The starting design is a helical minibinder of 93 residues, modelled with its first two helices lying against the strands and loops of its target, a GFA family protein from Verrucomicrobiae.

The target's sequence: MIKGGCLCGATRYEIGAEPRFTSYCHCEDCRKASGAPVVAWTFFPAGTLRWSHGEPKLLKFAGRERTFCPECGSPLSFFDPSFPSEYEVTTCSLDDPGLMPPHDHTWVEDRLSWFEVADTLPRHARYTG

The starting binder's sequence: GLGELMKEVAALEEESKDYQATDLKLGAEMTKIQAAVLANGTEANLQAEADLAAIMGAHFKEVMPLREVLDKKQANPAYRKKKKELEAEEANQ

Predicted complex (target, then binder):
């Protein structure tokens, strides 16, 4: 059972599946939703998350769904109905964020010019591939 | 106009159903392969996982241009306002 939650402890989740993939996303939406220059996302099979403590707030925006803690604002999950087989959690909201290190970078065309990660992982202009 | 935009979005959403069904199929196959790798990490199982990941990546590349077009049309302020009105009416039924 994989576990995670927000900064303040008011919103927590449990995941009953192994992660599929972890990716950095540099896109503007992720940056604005988190306040960070990049977000790491860990992907899981759909239908495997339950909220084990508290309730997140749900934002439906641009045909996508984001959750965050209503008390502290920590961004927690993302779902795109275009890919209904999966959902994502913010890697850093996992109790073990080292569980599955990122495999690649997506949306590097949106990357801030002053921010660069020192690794040799694949870089995709927009989409993972 | 707004009426034309609404029809265009609906048509693209209908086209996206085939891509969604493909994603569900590929996701189910990935779940099976990842379970096999966890149970027995042979070279064959690892190769099958890598092959499926490449197929899923190619599928992402095929879908995302359609999604990008949808995103731009759905970001239109008049569309967003009308969509919110329609959703509120449905919730009150």

Helix 1 runs along the target loop from Ser82 to Ser85 and continues to the target's Arg20 and Glu18. Helix 2 gathers hydrophobic side chains around the target's Phe83 and pairs charges with its Arg64, Asp80 and Arg126. However plausible they look, all the structures and binding effects here are computed, not measured. Each round compares one mutation with the working design, meaning the best so far.

Does changing the binder's Asp23 to Ala tend to improve or spoil binding? It is predicted to spoil it badly. On helix 1, Asp23 rests against the target's Phe83 and Pro84 and hydrogen bonds to Ser85 through both side chain and backbone. Alanine has no side-chain oxygens to offer, which may be why the variant finds no reliable placement on the target.

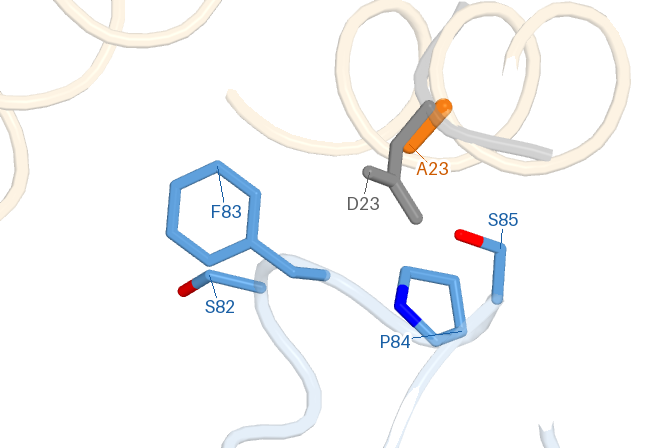
Asp23 to Ala, laid onto the earlier pose, with the old side chain gray, the new one orange and target residues Ser82 to Ser85 blue. Only one of the repeated predictions is pictured each time, with dashes for its possible hydrogen bonds; a bond that most other predictions lack is treated as absent in the text.

How does Asp23 to Thr alter the way the binder recognises the target? Predicted recognition worsens sharply, and the binding position becomes uncertain. Threonine can hydrogen bond, but its hydroxyl sits on a short, branched side chain and probably cannot reproduce the carboxylate's bonds to the target's Ser85.

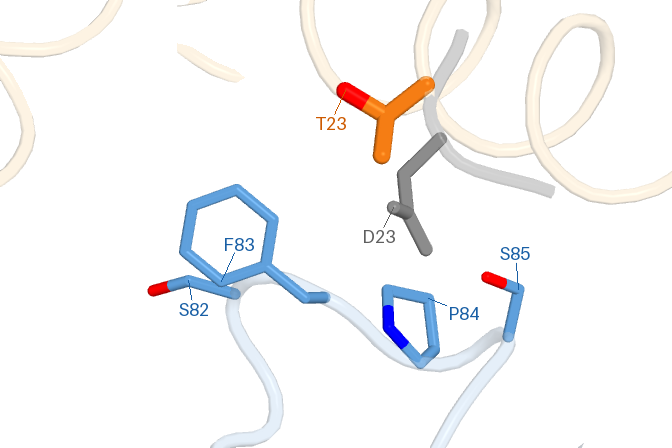
Asp23 to Thr, overlaid on the earlier pose beside target residues Ser82 to Ser85.

What verdict would you give Asp23 to Asn in the binder? Very unfavourable; computed binding drops steeply, with no dependable pose. Asparagine nearly matches aspartate in shape but replaces the charged carboxylate with a neutral amide. Size alone, it seems, does not satisfy the backbone and hydroxyl of the target's Ser85.

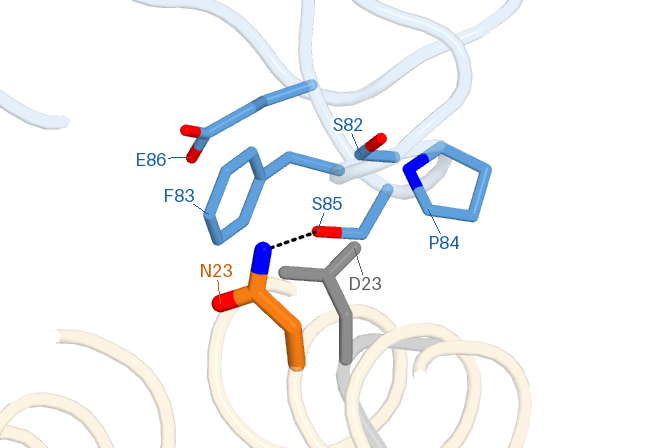
Asp23 to Asn, with target residues Ser82 to Glu86.

With the binder's Asp23 changed to Phe, is binding tightened or loosened? Greatly loosened, by the look of the prediction. No trustworthy complex emerges, but an aromatic ring cannot make aspartate's bonds to the target's Ser85 and may also crowd the loop.

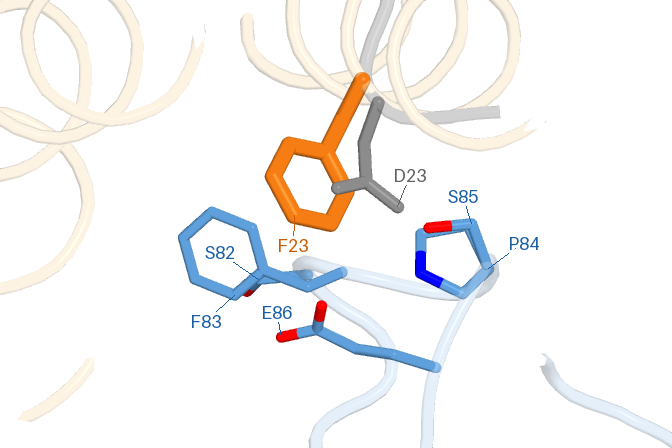
Asp23 to Phe, set on the earlier pose alongside target residues Ser82 to Glu86.

Would you say the binder mutation Gln20 to Ile improves binding or spoils it? It seems to do neither in the model. Isoleucine lies against the target's Ser82 and Pro84 just as glutamine does, and its helix 1 neighbour Tyr19 gains contact with Ser82. Either a polar or a hydrophobic side chain can apparently supply this packing. The working design keeps Gln20.

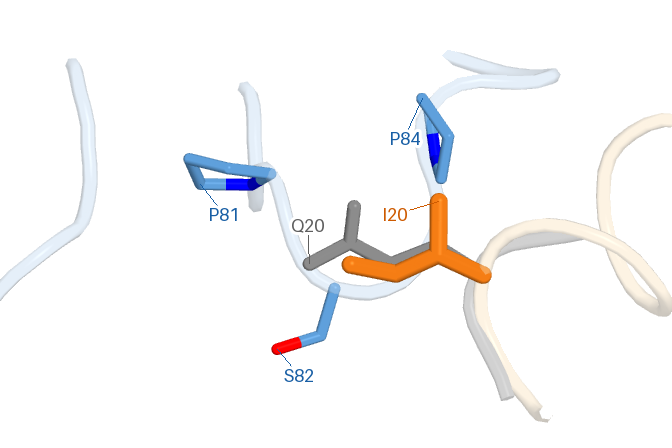
Gln20 to Ile, near the target's Pro81, Ser82 and Pro84.

What does the binder's Asp23 to Pro do to recognition? Recognition is predicted to become far worse, leaving the binder without a clear docking position. Proline removes the carboxylate that bonds to the target's Ser85. It also lacks a backbone amide hydrogen, so it may distort helix 1 as well.

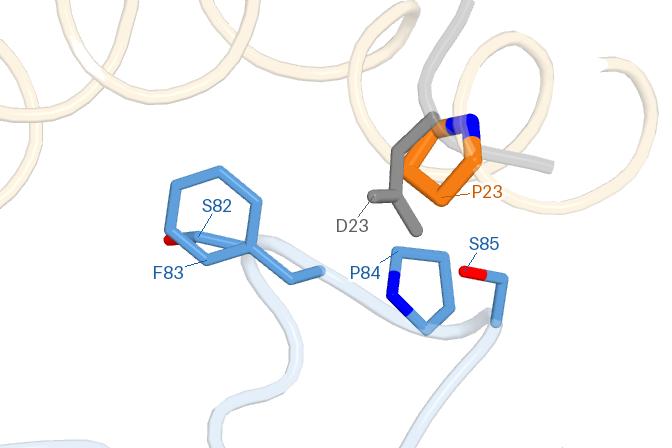
Asp23 to Pro, superimposed on the earlier pose with target residues Ser82 to Ser85.

How would you judge Glu68 to Lys, on the binder's helix 2? Neutral; predicted binding is about flat. Reversing the charge removes a salt bridge to the target's Arg126, and lysine only grazes the target's Trp107. That bridge appears dispensable, as can happen when water competes for charged groups. With nothing gained, Glu68 stays.

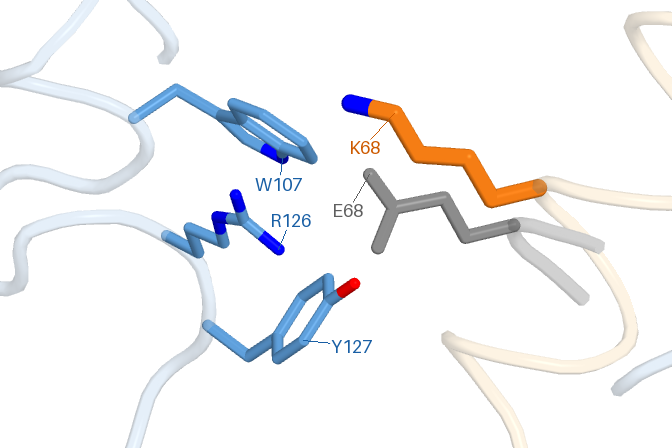
Glu68 to Lys, with the target's Trp107, Arg126 and Tyr127.

Does Lys61 to Ile tighten or loosen the binder's hold? It loosens it severely, according to the prediction, and no convincing pose remains. This helix 2 lysine merely brushes Thr128 and Gly129 at the end of the target chain, so its contacts do not explain so large a loss.

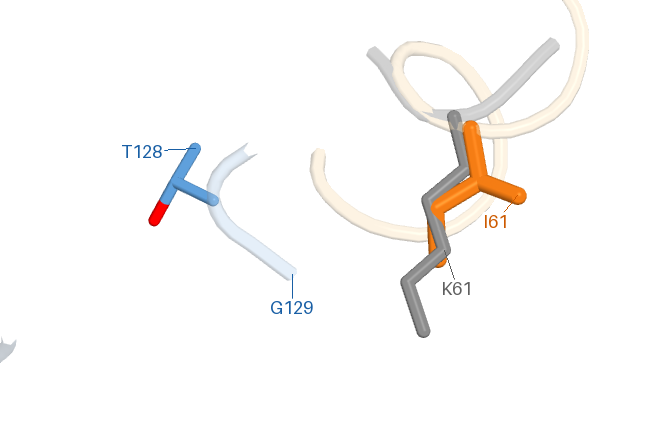
Lys61 to Ile, placed on the earlier pose near the target's Thr128 and Gly129.

Is Met64 to Gln in the binder likely to improve or spoil binding? It is expected to spoil it heavily. Met64 reaches from helix 2 to nestle against the target's Phe83 and Tyr127, and its flexible, nonpolar side chain suits such rings. Glutamine is similar in length, but its amide is costly to remove from water, a possible reason the variant has no well-defined fit.

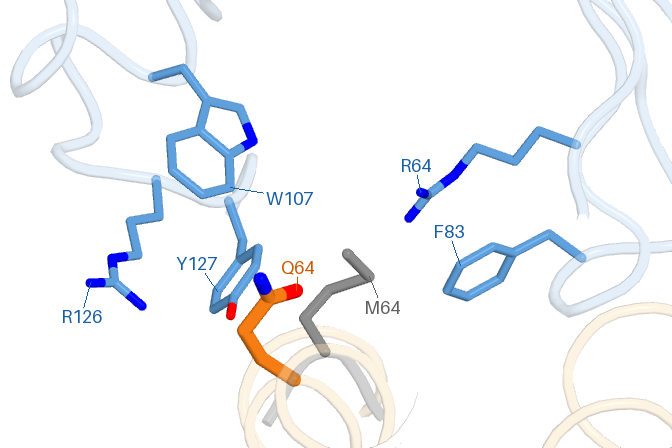
Met64 to Gln, overlaid on the earlier pose among target residues including Phe83, Trp107 and Tyr127.

How does recognition respond when the binder's Arg67 goes to Glu? It worsens greatly in the model, which cannot place the variant with confidence. Arg67, on helix 2, forms a salt bridge with the target's Asp80 and hydrogen bonds to the backbone of Ala62 and Gly63. Glutamate cannot donate those bonds and would face a like charge in Asp80, which presumably outweighs any attraction to the target's nearby Arg64.

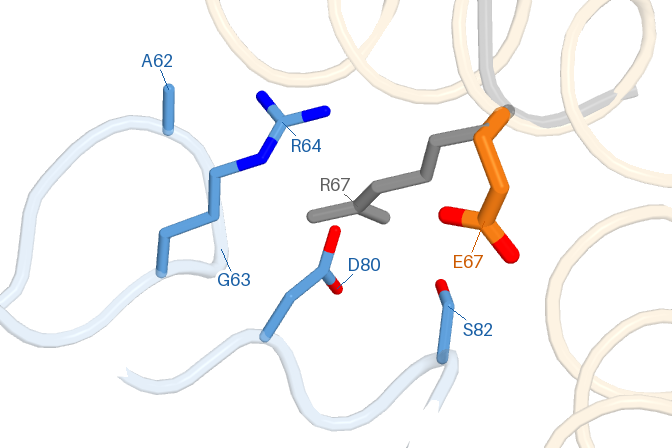
Arg67 to Glu, laid onto the earlier pose by the target's Ala62, Gly63, Arg64 and Asp80.

What is your verdict on the binder's Asp23 to Met? Strongly unfavourable; expected binding falls a long way and the pose is unresolved. Methionine could in principle lie against the target's Phe83 and Pro84, but it cannot replace the polar bonds to Ser85. This again suggests that the loop needs the carboxylate itself.

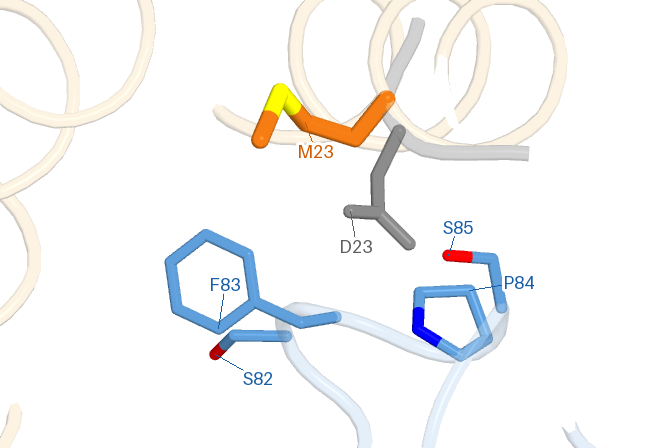
Asp23 to Met, shown on the earlier pose with target residues Ser82 to Ser85.

With Leu24 to Trp on the binder's helix 1, is binding tighter or looser? Much looser, as computed. Leucine sits against the target's Pro84 and Ser85, right beside the binder's Asp23. The much larger indole might push that loop away, though there is no reliable structure to confirm it.

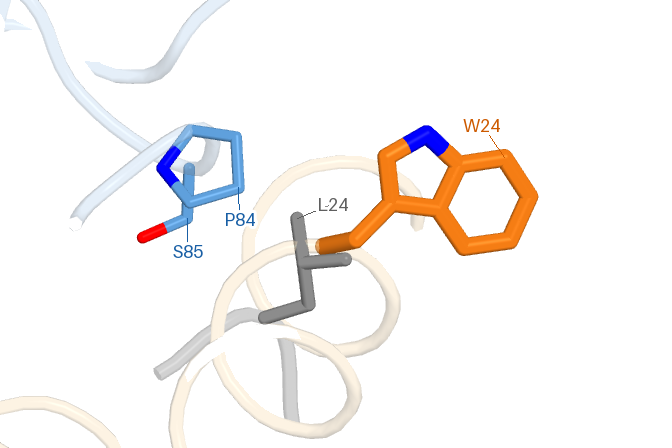
Leu24 to Trp, next to the target's Pro84 and Ser85.

Can you tell whether the binder's Phe60 to Arg improves or spoils binding? It is predicted to improve it. Phenylanine on helix 2 leans on the target's Phe83; arginine keeps that contact, reaches Thr128 and adds a salt bridge to Glu86. Its long stem and charged tip seem to suit a ring with an acid nearby, even though the binder's Arg67 loses its bridge to the target's Asp80. Arg60 enters the working design.

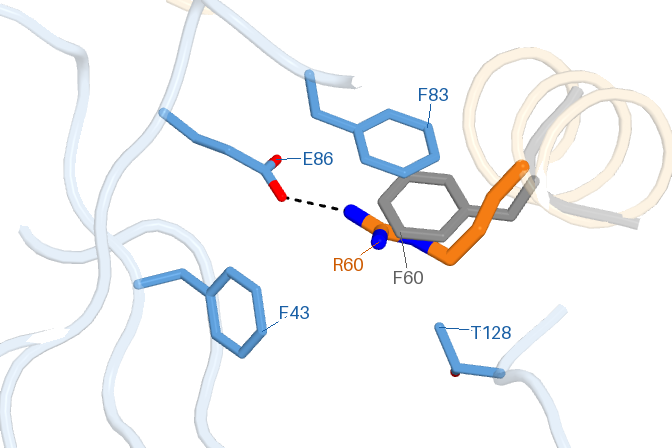
Phe60 to Arg, with the target's Phe43, Phe83, Glu86 and Thr128.

How does Glu68 to Asp affect this binder's recognition of the target? Predicted recognition is essentially unchanged. The shorter acid keeps the salt bridge to the target's Arg126 and the hydrogen bond that Glu68 now makes to Tyr127, but no longer packs against that tyrosine. Meanwhile the binder's Arg67 regains its bridge to the target's Asp80. These shifts may offset each other, and Glu68 is retained.

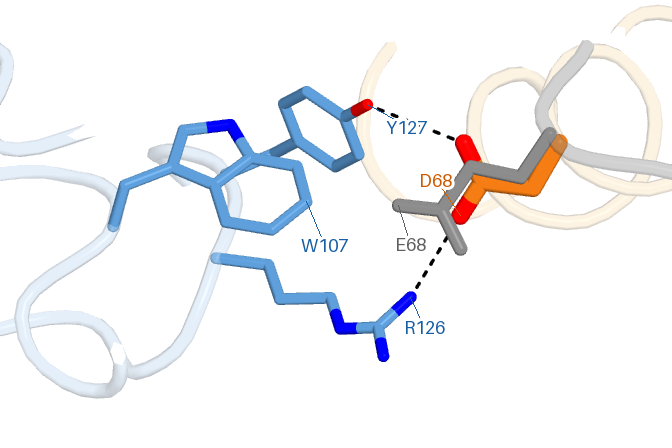
Glu68 to Asp, beside the target's Trp107, Arg126 and Tyr127.

What verdict does Asp71 to Ser, on the binder's helix 2, deserve? Favourable; modelled binding goes up. A salt bridge to the target's Arg64 gives way to hydrogen bonds with Arg64 and the backbone of Ala62. The binder's Arg67 also settles against the target's Arg64 and Asp80, restoring its bridge to the latter. The benefit may therefore come partly from how a neighbour sits. Ser71 is carried forward with Arg60.

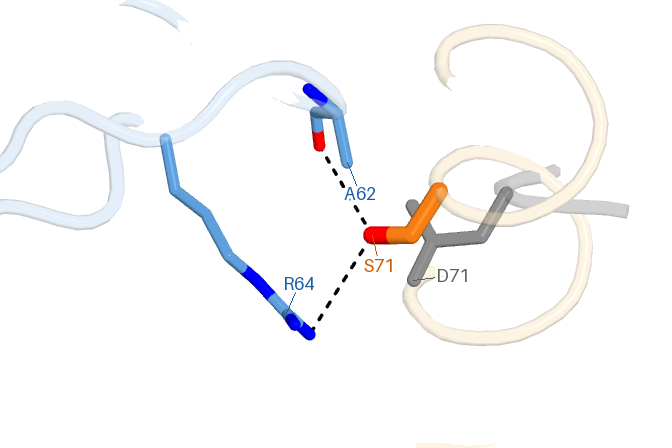
Asp71 to Ser, with the target's Ala62 and Arg64.

When the binder's Ser16 changes to Arg, does binding tighten or loosen? It tightens, going by the prediction. Serine on helix 1 has no lasting contact with the target, whereas arginine is long enough to touch Ser82 and hydrogen bond to it. The binder's Gln20 trades packing against the target's Pro81 for a bond to its backbone, and the binder's Lys61 meets the target's Tyr127. These gains apparently outweigh the hydrogen bonds lost between the binder's Arg67 and the target's Gly63 and Ser82. Arg16 joins the working design.

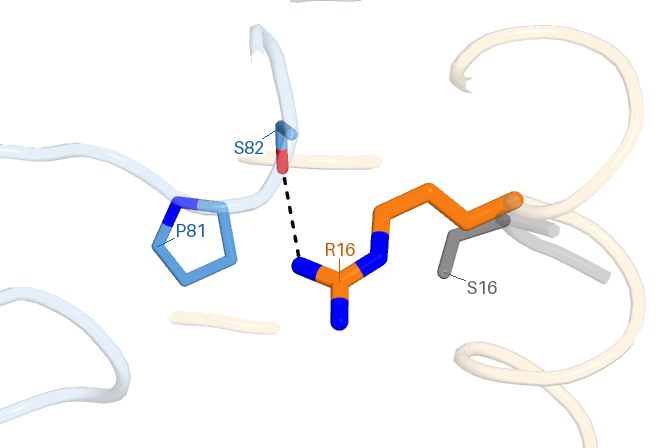
Ser16 to Arg, near the target's Pro81 and Ser82.

Does the binder's Gln74 to His tend to improve or spoil binding? Seemingly neither, as modelled. Both side chains extend from helix 2 to rest on the target's Ala62 and Gly63, so the ring appears to add nothing over the amide. Gln74 remains.

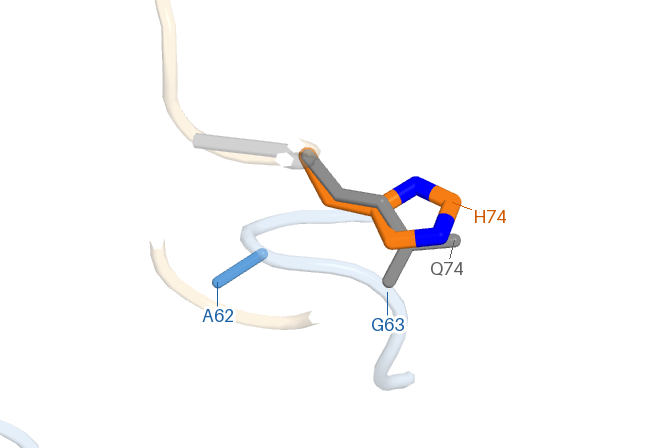
Gln74 to His, alongside the target's Ala62 and Gly63.

The best design in the series combines Ser16 to Arg, Phe60 to Arg and Asp71 to Ser. It is predicted to bind far better than the starting design, and its interface is modelled with confidence.

Its sequence: GLGELMKEVAALEEERKDYQATDLKLGAEMTKIQAAVLANGTEANLQAEADLAAIMGAHRKEVMPLREVLSKKQANPAYRKKKKELEAEEANQ

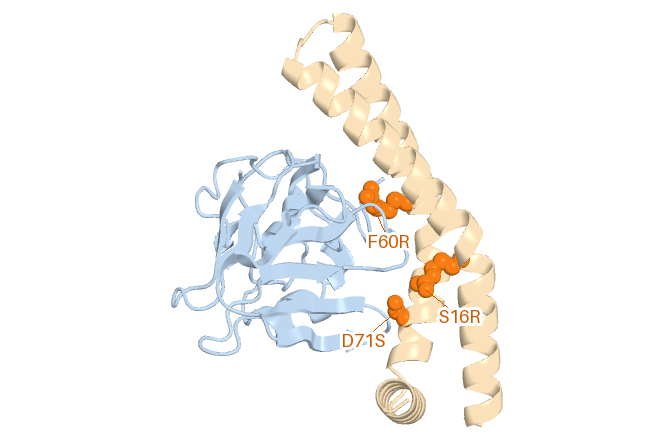
The whole final complex, with the target pale blue, the binder pale orange and the side chains that differ from the start as orange spheres.

What, then, does this target want from a binder? The predictions favour a close fit around its loop from Ser82 to Ser85. On the binder's helix 1, that means aspartate at 23 to bond with the target's Ser85, leucine at 24 against Pro84, and arginine at 16 to reach Ser82. On helix 2, they favour methionine at 64 against the target's Phe83 and Tyr127, and arginine at 60 to cover Phe83 while pairing with Glu86. Further along, they favour arginine at 67 facing the target's Asp80, and a small hydroxyl side chain at 71 to bond with the backbone of Ala62.

Binder positions 20, 68 and 74 tolerate the alternatives tried, with little predicted effect. The changes to avoid are replacing Asp23, even with its close relative asparagine, and putting a bulky ring at 24, a polar amide at 64 or an acid at 67. The predictions also favour lysine over isoleucine at 61, a reminder that a residue with little visible contact is not always free to change.